A phenylalanine on a loop, next to an arginine, marks the site on this target, a MoaD/ThiS family protein from an Aerophobetes bacterium. The binder is an antibody Fv. Every structure and ranking here comes from computer prediction, with nothing measured at the bench.

Target: MKVKVQLRLLKVNDDVEIELKESSTIRHLLEKLVSIYGDDLKKLIYSTRQRFGVMAIVNGERSKLDQKLKHKDELLLILPVVGG

Starting design: VH: QVHLQQSGAELMKPGASVKISCKATGYTFTDGILEWVKQRPGHGLEWLGEILPQIGFSHYNEKFKGKATFTTDTSSNTAYMQLSSLTSEDSAVYYCSRFDGSAGMYYWGQGTSVTVSS VL: DIVMTQATPSIPVTPGESVSISCRSNKSLEDYPFYSDLYWFLQRPGQSPRLLIFRVSDRGSGVPDRFSGSGSGTAFTLRISRVEAADVGIYFCLQTDPVQATFGAGTKLELK

Predicted structure:
């Protein structure tokens, strides 16, 4: 299946289409994106102690890591910048 | 200094709508999430939802979908919450809030009292 | 989905005592990277909440070190050493996850 991803992160700002195995979750998508964009994305995603890490919005709704994706889902990955 | 300044108390009739404001100063308004919280005596604190002004994205607590609507005006650094079809259950103090983990601060507005009476 | 329970609605204290306030979730808060987080607040009458603890154990800016947070999984504790008269008020926890935030009902700390 294919999903469209808008990346609006500090060093990673791109629009991509990603091919995934059927029944993939947002976690699987994030792992694939890290393989493409490397450490810049990995450091933003894998913080276990920050509330306002990467926000995932799927078809206009905020989502959890275990949410399953569907063909032609549209995702926005965004970092809400903290402080001025 | 980060500051969240809310509009004044509102006395409303059942069935009306009210819009309260939260003016943000001391940080870049489009940076990060701003939240809305309801507090009634005896019912504790309830999270109503959040808005990300950067993209105009709002996410609501399911319980309050259709009751509360969030908007922003980025030119005035102001967030708004509208409550529709007011009932006595909407009588509460409403807060806007924002967490800044790098500063170790959770900023809260002073609260806006909404009273719905017959 | 997540429910935060503060089983003790009120704790009477004498200044100088130490006290612990508990908060429990019905589900583990140890998820990643879109994680749940845990905060503690104090609210005095007529005031906005004040942050004490974030990320389970990190003190907020300007919060005295006699306040400490601990816990993991489903069980979390706020400890207050050497309670002062100014510490009276309602203490509540907040959990946040990617889709919702949930407050505990609060625990009132009051002087004997």
């Amino acid at each position: 299946m294919k999903v469209k991803v808008q990346l609006r992160l500090l060093k990673v700002n791109d629009d991509v289409e990603i091919e995934l195995k059927e029944s993939s979750t947002i976690r699987h998508l994030l792992e694939k994106l890290v393989s493409i964009y490397g450490d810049d994305l990995k450091k933003l995603i894998y913080s276990t102690r920050q509330r306002f890490g990467v926000m995932a919005i799927v078809n206009g709704e905020r989502s959890k890591l275990d949410q399953k994706l569907k063909h032609k889902d549209e995702l926005l990955l965004i970092l809400p910048v903290v402080g001025g | 200094q980060v500051h969240l300044q809310q509009s004044g108390a509102e006395l409303m009739k059942p069935g009306a709508s009210v819009k309260i404001s939260c003016k943000a100063t001391g940080y870049t308004f489009t940076d990060g999430i701003l939240e809305w919280v309801k507090q009634r005596p005896g019912h504790g604190l309830e999270w109503l939802g959040e808005i990300l002004p950067q993209i105009g994205f709002s996410h609501y607590n399911e319980k309050f979908k259709g009751k509360a609507t969030f908007t922003t005006d980025t030119s005035s650094n102001t967030a708004y919450m509208q409550l529709s079809s007011l009932t006595s259950e909407d009588s509460a103090v409403y807060y806007c809030s924002r967490f800044d983990g790098s500063a170790g601060m959770y900023y809260w507005g002073q609260g806006t009292s909404v009273t719905v009476s017959s | 989905d997540i429910v935060m329970t503060q089983a003790t609605p009120s704790i009477p204290v004498t200044p100088g005592e130490s006290v612990s306030i508990s908060c429990r979730s019905n589900k583990s808060l140890e998820d990643y990277p879109f994680y749940s987080d845990l905060y503690w607040f104090l609210q005095r009458p007529g005031q906005s909440p004040r942050l004490l603890i974030f990320r389970v154990s990190d003190r907020g800016s300007g919060v005295p070190d006699r306040f400490s947070g601990s816990g993991s999984g489903t069980a979390f504790t706020l400890r207050i050493s050497r309670v002062e008269a100014a510490d009276v008020g309602i203490y509540f926890c907040l959990q946040t996850d990617p889709v919702q935030a949930t407050f505990g009902a609060g625990t009132k700390l009051e002087l004997k």

Numbering is sequential along each chain. HC and LC mark the binder's heavy and light chains, and unmarked residues are the target's. Each variant is compared with the template, the best design so far.

What happens with HC G32N + HC D100T + LC Y32L? In CDR-H1, HC Gly32 grazes Pro80 and Val81. HC Asp100 in CDR-H3 has no steady contact, and LC Tyr32 in CDR-L1 shares a backbone hydrogen bond with Arg27.

Prediction: The variant ranks lower, so the template stays. No reliable pose emerges, and the three changes cannot be judged separately.

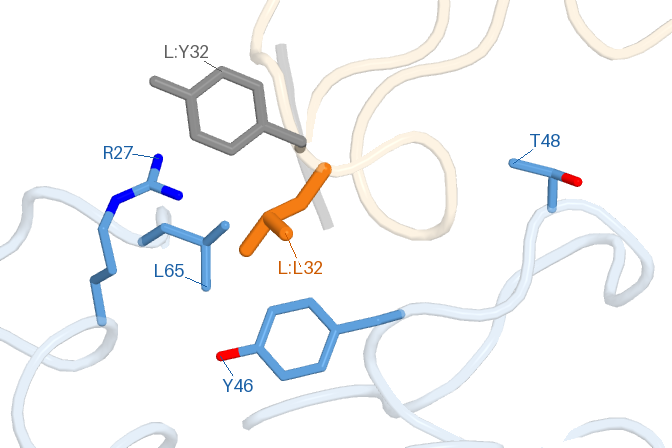
LC Y32L near Arg27 and Tyr46, with the old side chain gray, the new one orange and target residues blue. These views use one predicted model apiece and draw its polar contacts as dashes; the text counts only contacts that most of the models share.

How does HC E50R + HC L52I fare? Both sit in CDR-H2, where HC Glu50 forms a salt bridge with Arg62 and HC Leu52 rests on Ile78 and Pro80.

Prediction: It ranks lower, with an uncertain pose. An arginine facing Arg62 probably turns attraction into repulsion, though the isoleucine may contribute.

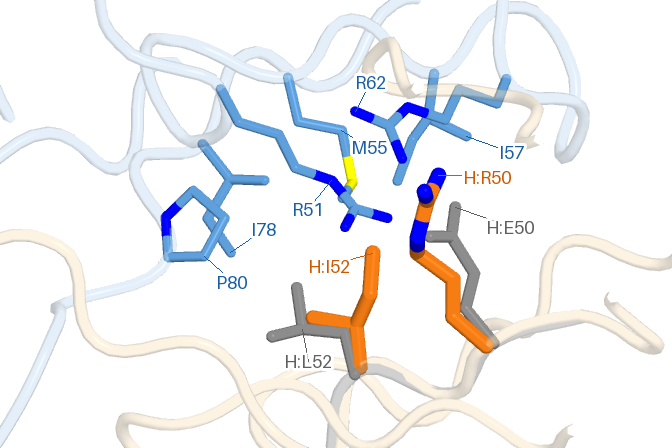
HC E50R + HC L52I overlaid on the earlier pose, near Arg62, Ile78 and Pro80.

What about HC R98V + LC D37E? HC Arg98 in CDR-H3 has no lasting contact, while LC Asp37 in CDR-L1 only brushes Arg49 and Arg51.

Prediction: The pair ranks higher and becomes the template. HC Val98 and HC Tyr27 meet Val82, LC Glu37 lies against Arg49, and HC Asp31 gains a backbone hydrogen bond with Val81. A nonpolar partner for Val82 and a longer acid for Arg49 could each help.

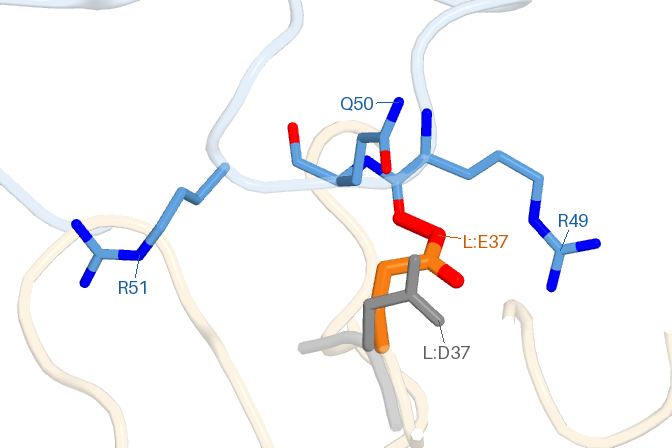
LC D37E with Arg49, Gln50 and Arg51.

What does LC D97N do? In CDR-L3, LC Asp97 makes a salt bridge with Lys64.

Prediction: The variant ranks far lower and has no dependable pose. Asparagine is nearly the same size, so the lost charge is the likely cause.

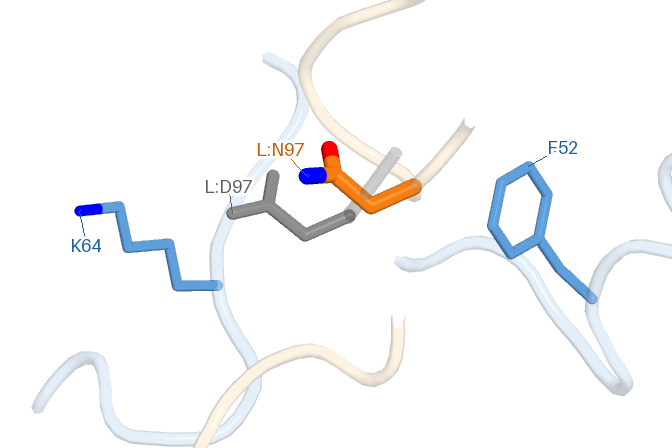
LC D97N with Phe52 and Lys64.

And LC Y32E + LC D97N + LC A101S? LC Tyr32 now touches Tyr46 as well as Arg27, LC Asp97 pairs with Lys64, and LC Ala101 in CDR-L3 skims Arg51.

Prediction: Far lower again, with the pose unresolved. LC D97N did that alone, so little can be learned about the other two changes.

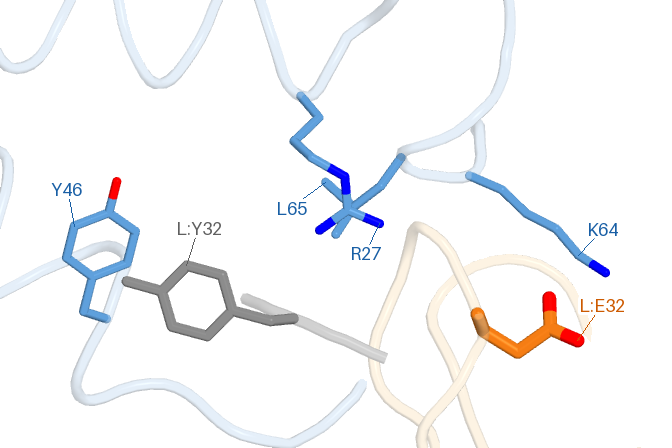
LC Y32E overlaid on the earlier pose, near Arg27 and Tyr46.

Where does HC G101D + LC Y32E + LC Y35A land? HC Gly101 in CDR-H3 lacks a steady partner. In CDR-L1, LC Tyr32 contacts Arg27 and Tyr46, and LC Tyr35 leans on Arg49.

Prediction: It ranks higher, and all three changes enter the template. LC Glu32 keeps the backbone bond to Arg27, while HC Asp101 and LC Ala35 make no consistent contact. The contacts do not explain the gain, though added negative charge may suit this arginine-rich site.

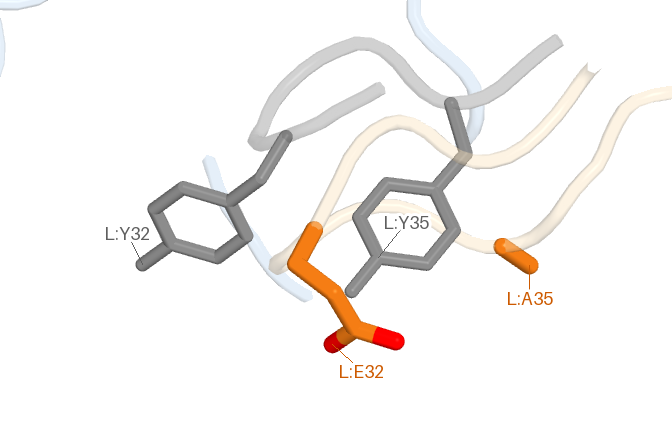
LC Y35A + LC Y32E, with the old binder overlaid on the new pose and no target residue near enough to draw.

What comes of HC F99L? In CDR-H3, HC Phe99 sits against Phe52.

Prediction: This one ranks lower. Leucine still reaches Phe52, but presumably offers less than a flat aromatic ring.

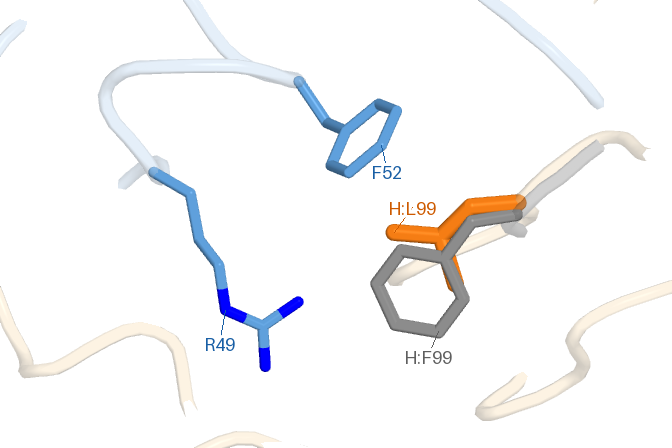
HC F99L with Arg49 and Phe52.

How about HC L52I + HC V98R? HC Leu52 covers Met55, Ile78 and Pro80, and HC Val98 touches Val82.

Prediction: The pair ranks far lower, without a trustworthy pose. Restoring arginine may cost the nonpolar contact with Val82, and isoleucine branches closer to the backbone than leucine. Neither change is tested alone.

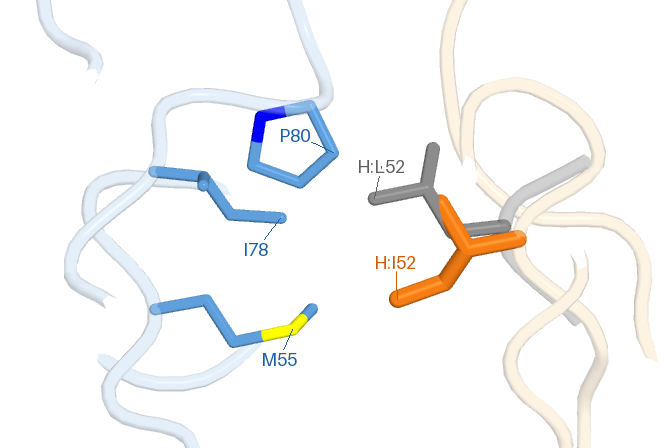
HC L52I with Met55, Ile78 and Pro80.

What follows from HC D100F? In this template, HC Asp100 lies against Val82.

Prediction: The variant ranks far lower and cannot be placed with confidence. Although Val82 is nonpolar, the ring may be too bulky, or the loop may depend on aspartate.

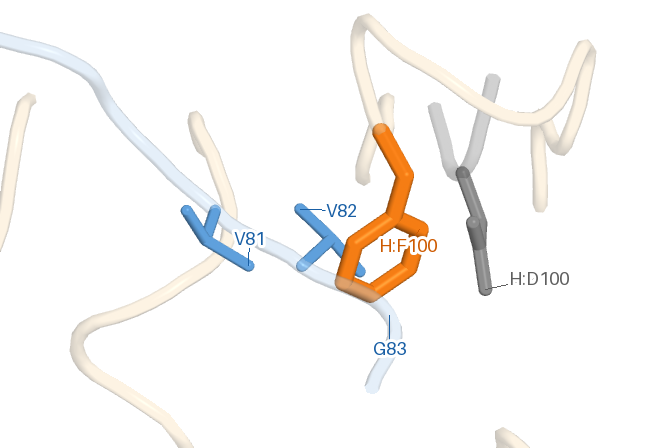
HC D100F overlaid on the earlier pose, near Val81, Val82 and Gly83.

How does HC G32L + HC E35W + LC D97F compare? HC Gly32 hydrogen-bonds to Val81, backbone to backbone. HC Glu35, also in CDR-H1, forms a salt bridge with Arg51 and touches Phe52. LC Asp97 now only grazes Arg51 and Lys64.

Prediction: It ranks far lower, with no convincing pose. Losing two acids near Arg51 and adding three bulky groups could each be responsible.

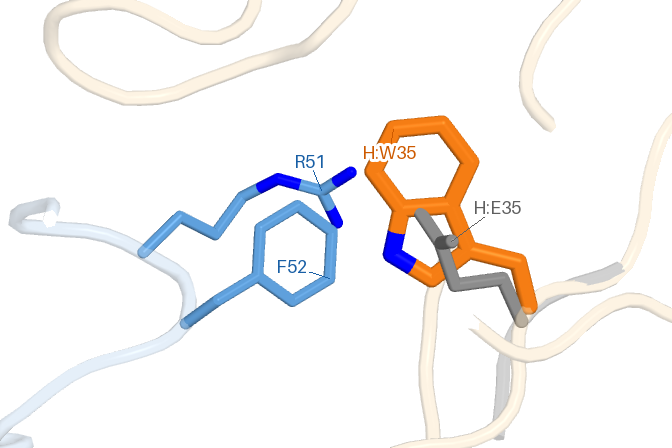
HC E35W overlaid on the earlier pose, near Arg51 and Phe52.

What is the effect of LC P98V? LC Pro98 in CDR-L3 rests on Gln50.

Prediction: The ranking falls far lower and the pose becomes doubtful. Proline restricts the backbone, which may hold this loop in shape.

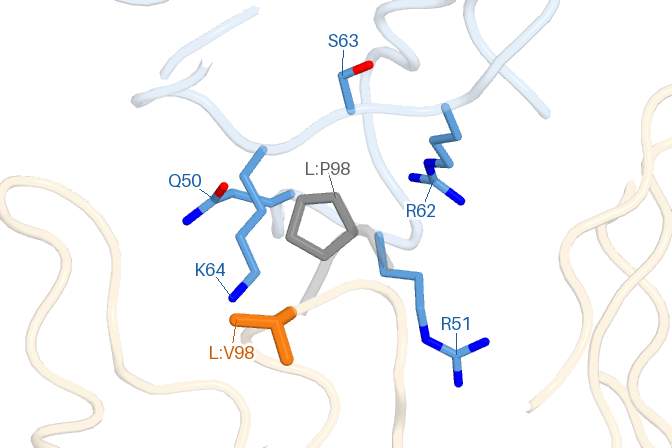
LC P98V overlaid on the earlier pose, near Gln50, Arg51 and Arg62.

What happens with HC I33L? In CDR-H1, HC Ile33 contacts Met55 and Pro80.

Prediction: The variant ranks higher and takes over as template. Leucine keeps both contacts and adds Arg51 and Phe52, although HC Leu52 lets go of Pro80. Branching farther from the backbone seems to fill this space better.

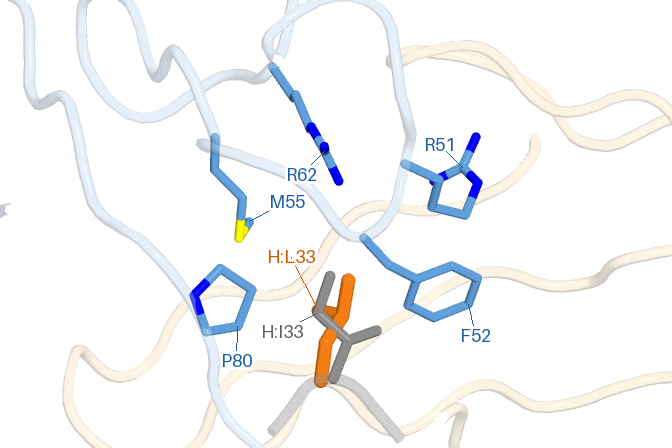
HC I33L with Arg51, Phe52, Met55 and Pro80.

Where does LC Y39W rank? LC Tyr39, at the end of CDR-L1, touches Phe52.

Prediction: Higher, so it joins the template. Tryptophan stays on Phe52, and HC Glu50 now presses against Arg51. The larger ring probably covers the phenylalanine more fully.

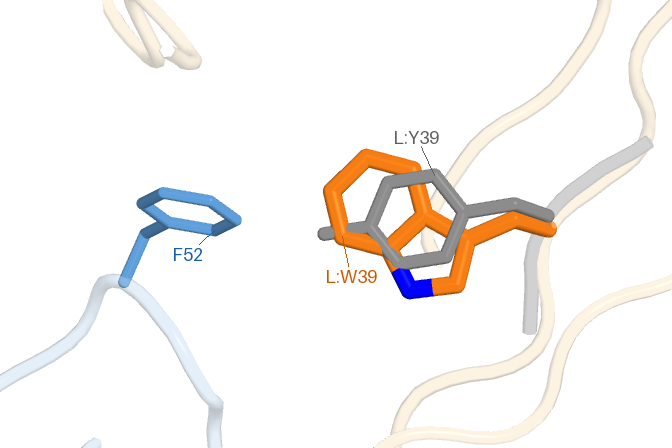
LC Y39W with Phe52.

What does HC G32A do? The backbone of HC Gly32 is hydrogen-bonded to that of Val81.

Prediction: It ranks far lower. Alanine touches Val82, but the Val81 bond is gone, HC Val98 leaves Val82, and HC Leu33 and HC Glu50 no longer pack against Arg51. New polar contacts with Arg27, Arg49 and Gln50 do not compensate. Even a methyl group appears to disturb this close backbone approach, consistent with the earlier asparagine and leucine variants.

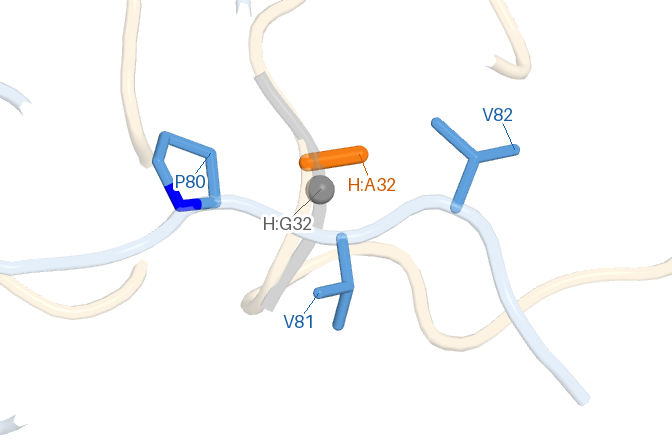
HC G32A with Pro80, Val81 and Val82.

How does HC F57L + HC F99L fare? HC Phe57 in CDR-H2 spans Met55, Ile57, Glu61 and Arg62, while HC Phe99 meets Phe52.

Prediction: The pair ranks far lower. HC Leu99 touches Arg49 and Phe52, but HC Leu57 only skims its patch and HC Ile55 loses Ile78. HC F99L alone ranked lower on an earlier template, and removing the second ring probably deepens the loss.

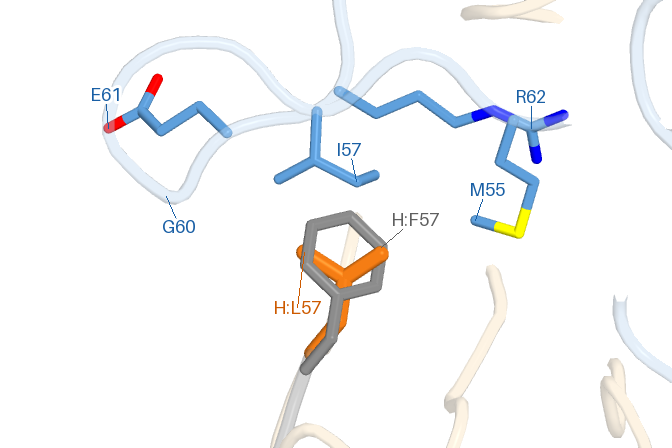
HC F57L with Met55, Ile57, Glu61 and Arg62.

The best design carries HC I33L + HC R98V + HC G101D and LC Y32E + LC Y35A + LC D37E + LC Y39W. It ranks far higher than the start, with a confidently predicted interface.

Final design: VH: QVHLQQSGAELMKPGASVKISCKATGYTFTDGLLEWVKQRPGHGLEWLGEILPQIGFSHYNEKFKGKATFTTDTSSNTAYMQLSSLTSEDSAVYYCSVFDDSAGMYYWGQGTSVTVSS VL: DIVMTQATPSIPVTPGESVSISCRSNKSLEDEPFASELWWFLQRPGQSPRLLIFRVSDRGSGVPDRFSGSGSGTAFTLRISRVEAADVGIYFCLQTDPVQATFGAGTKLELK

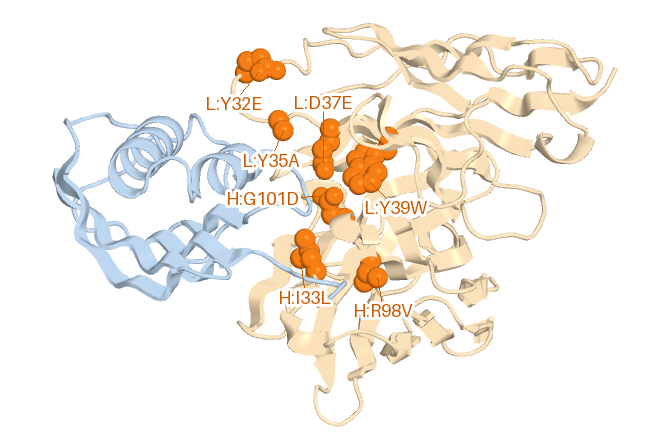
The final complex, with the target pale blue, the binder pale orange and changed side chains as orange spheres.

What does this target want from a binder? The predictions favor aromatic rings around Phe52, from HC Phe99 and LC Trp39, with HC Leu33 reaching across to Met55 and Pro80. The strand surface of Met55, Ile57 and Ile78 takes nonpolar cover from HC Leu52, HC Ile55 and HC Phe57. Near Val81 and Val82, the favored designs keep glycine at HC position 32, valine at 98 and aspartate at 100.

The arginines are matched by acids: HC Glu50 for Arg51 and Arg62, and LC Asp31 for Arg27 and Arg49. In CDR-L3, LC Asp97 and LC Pro98 are worth keeping beside Arg51. The predictions argue against removing or reversing negative charge near these arginines, trading the contacting phenylalanines for leucine, or adding bulk beside Val81.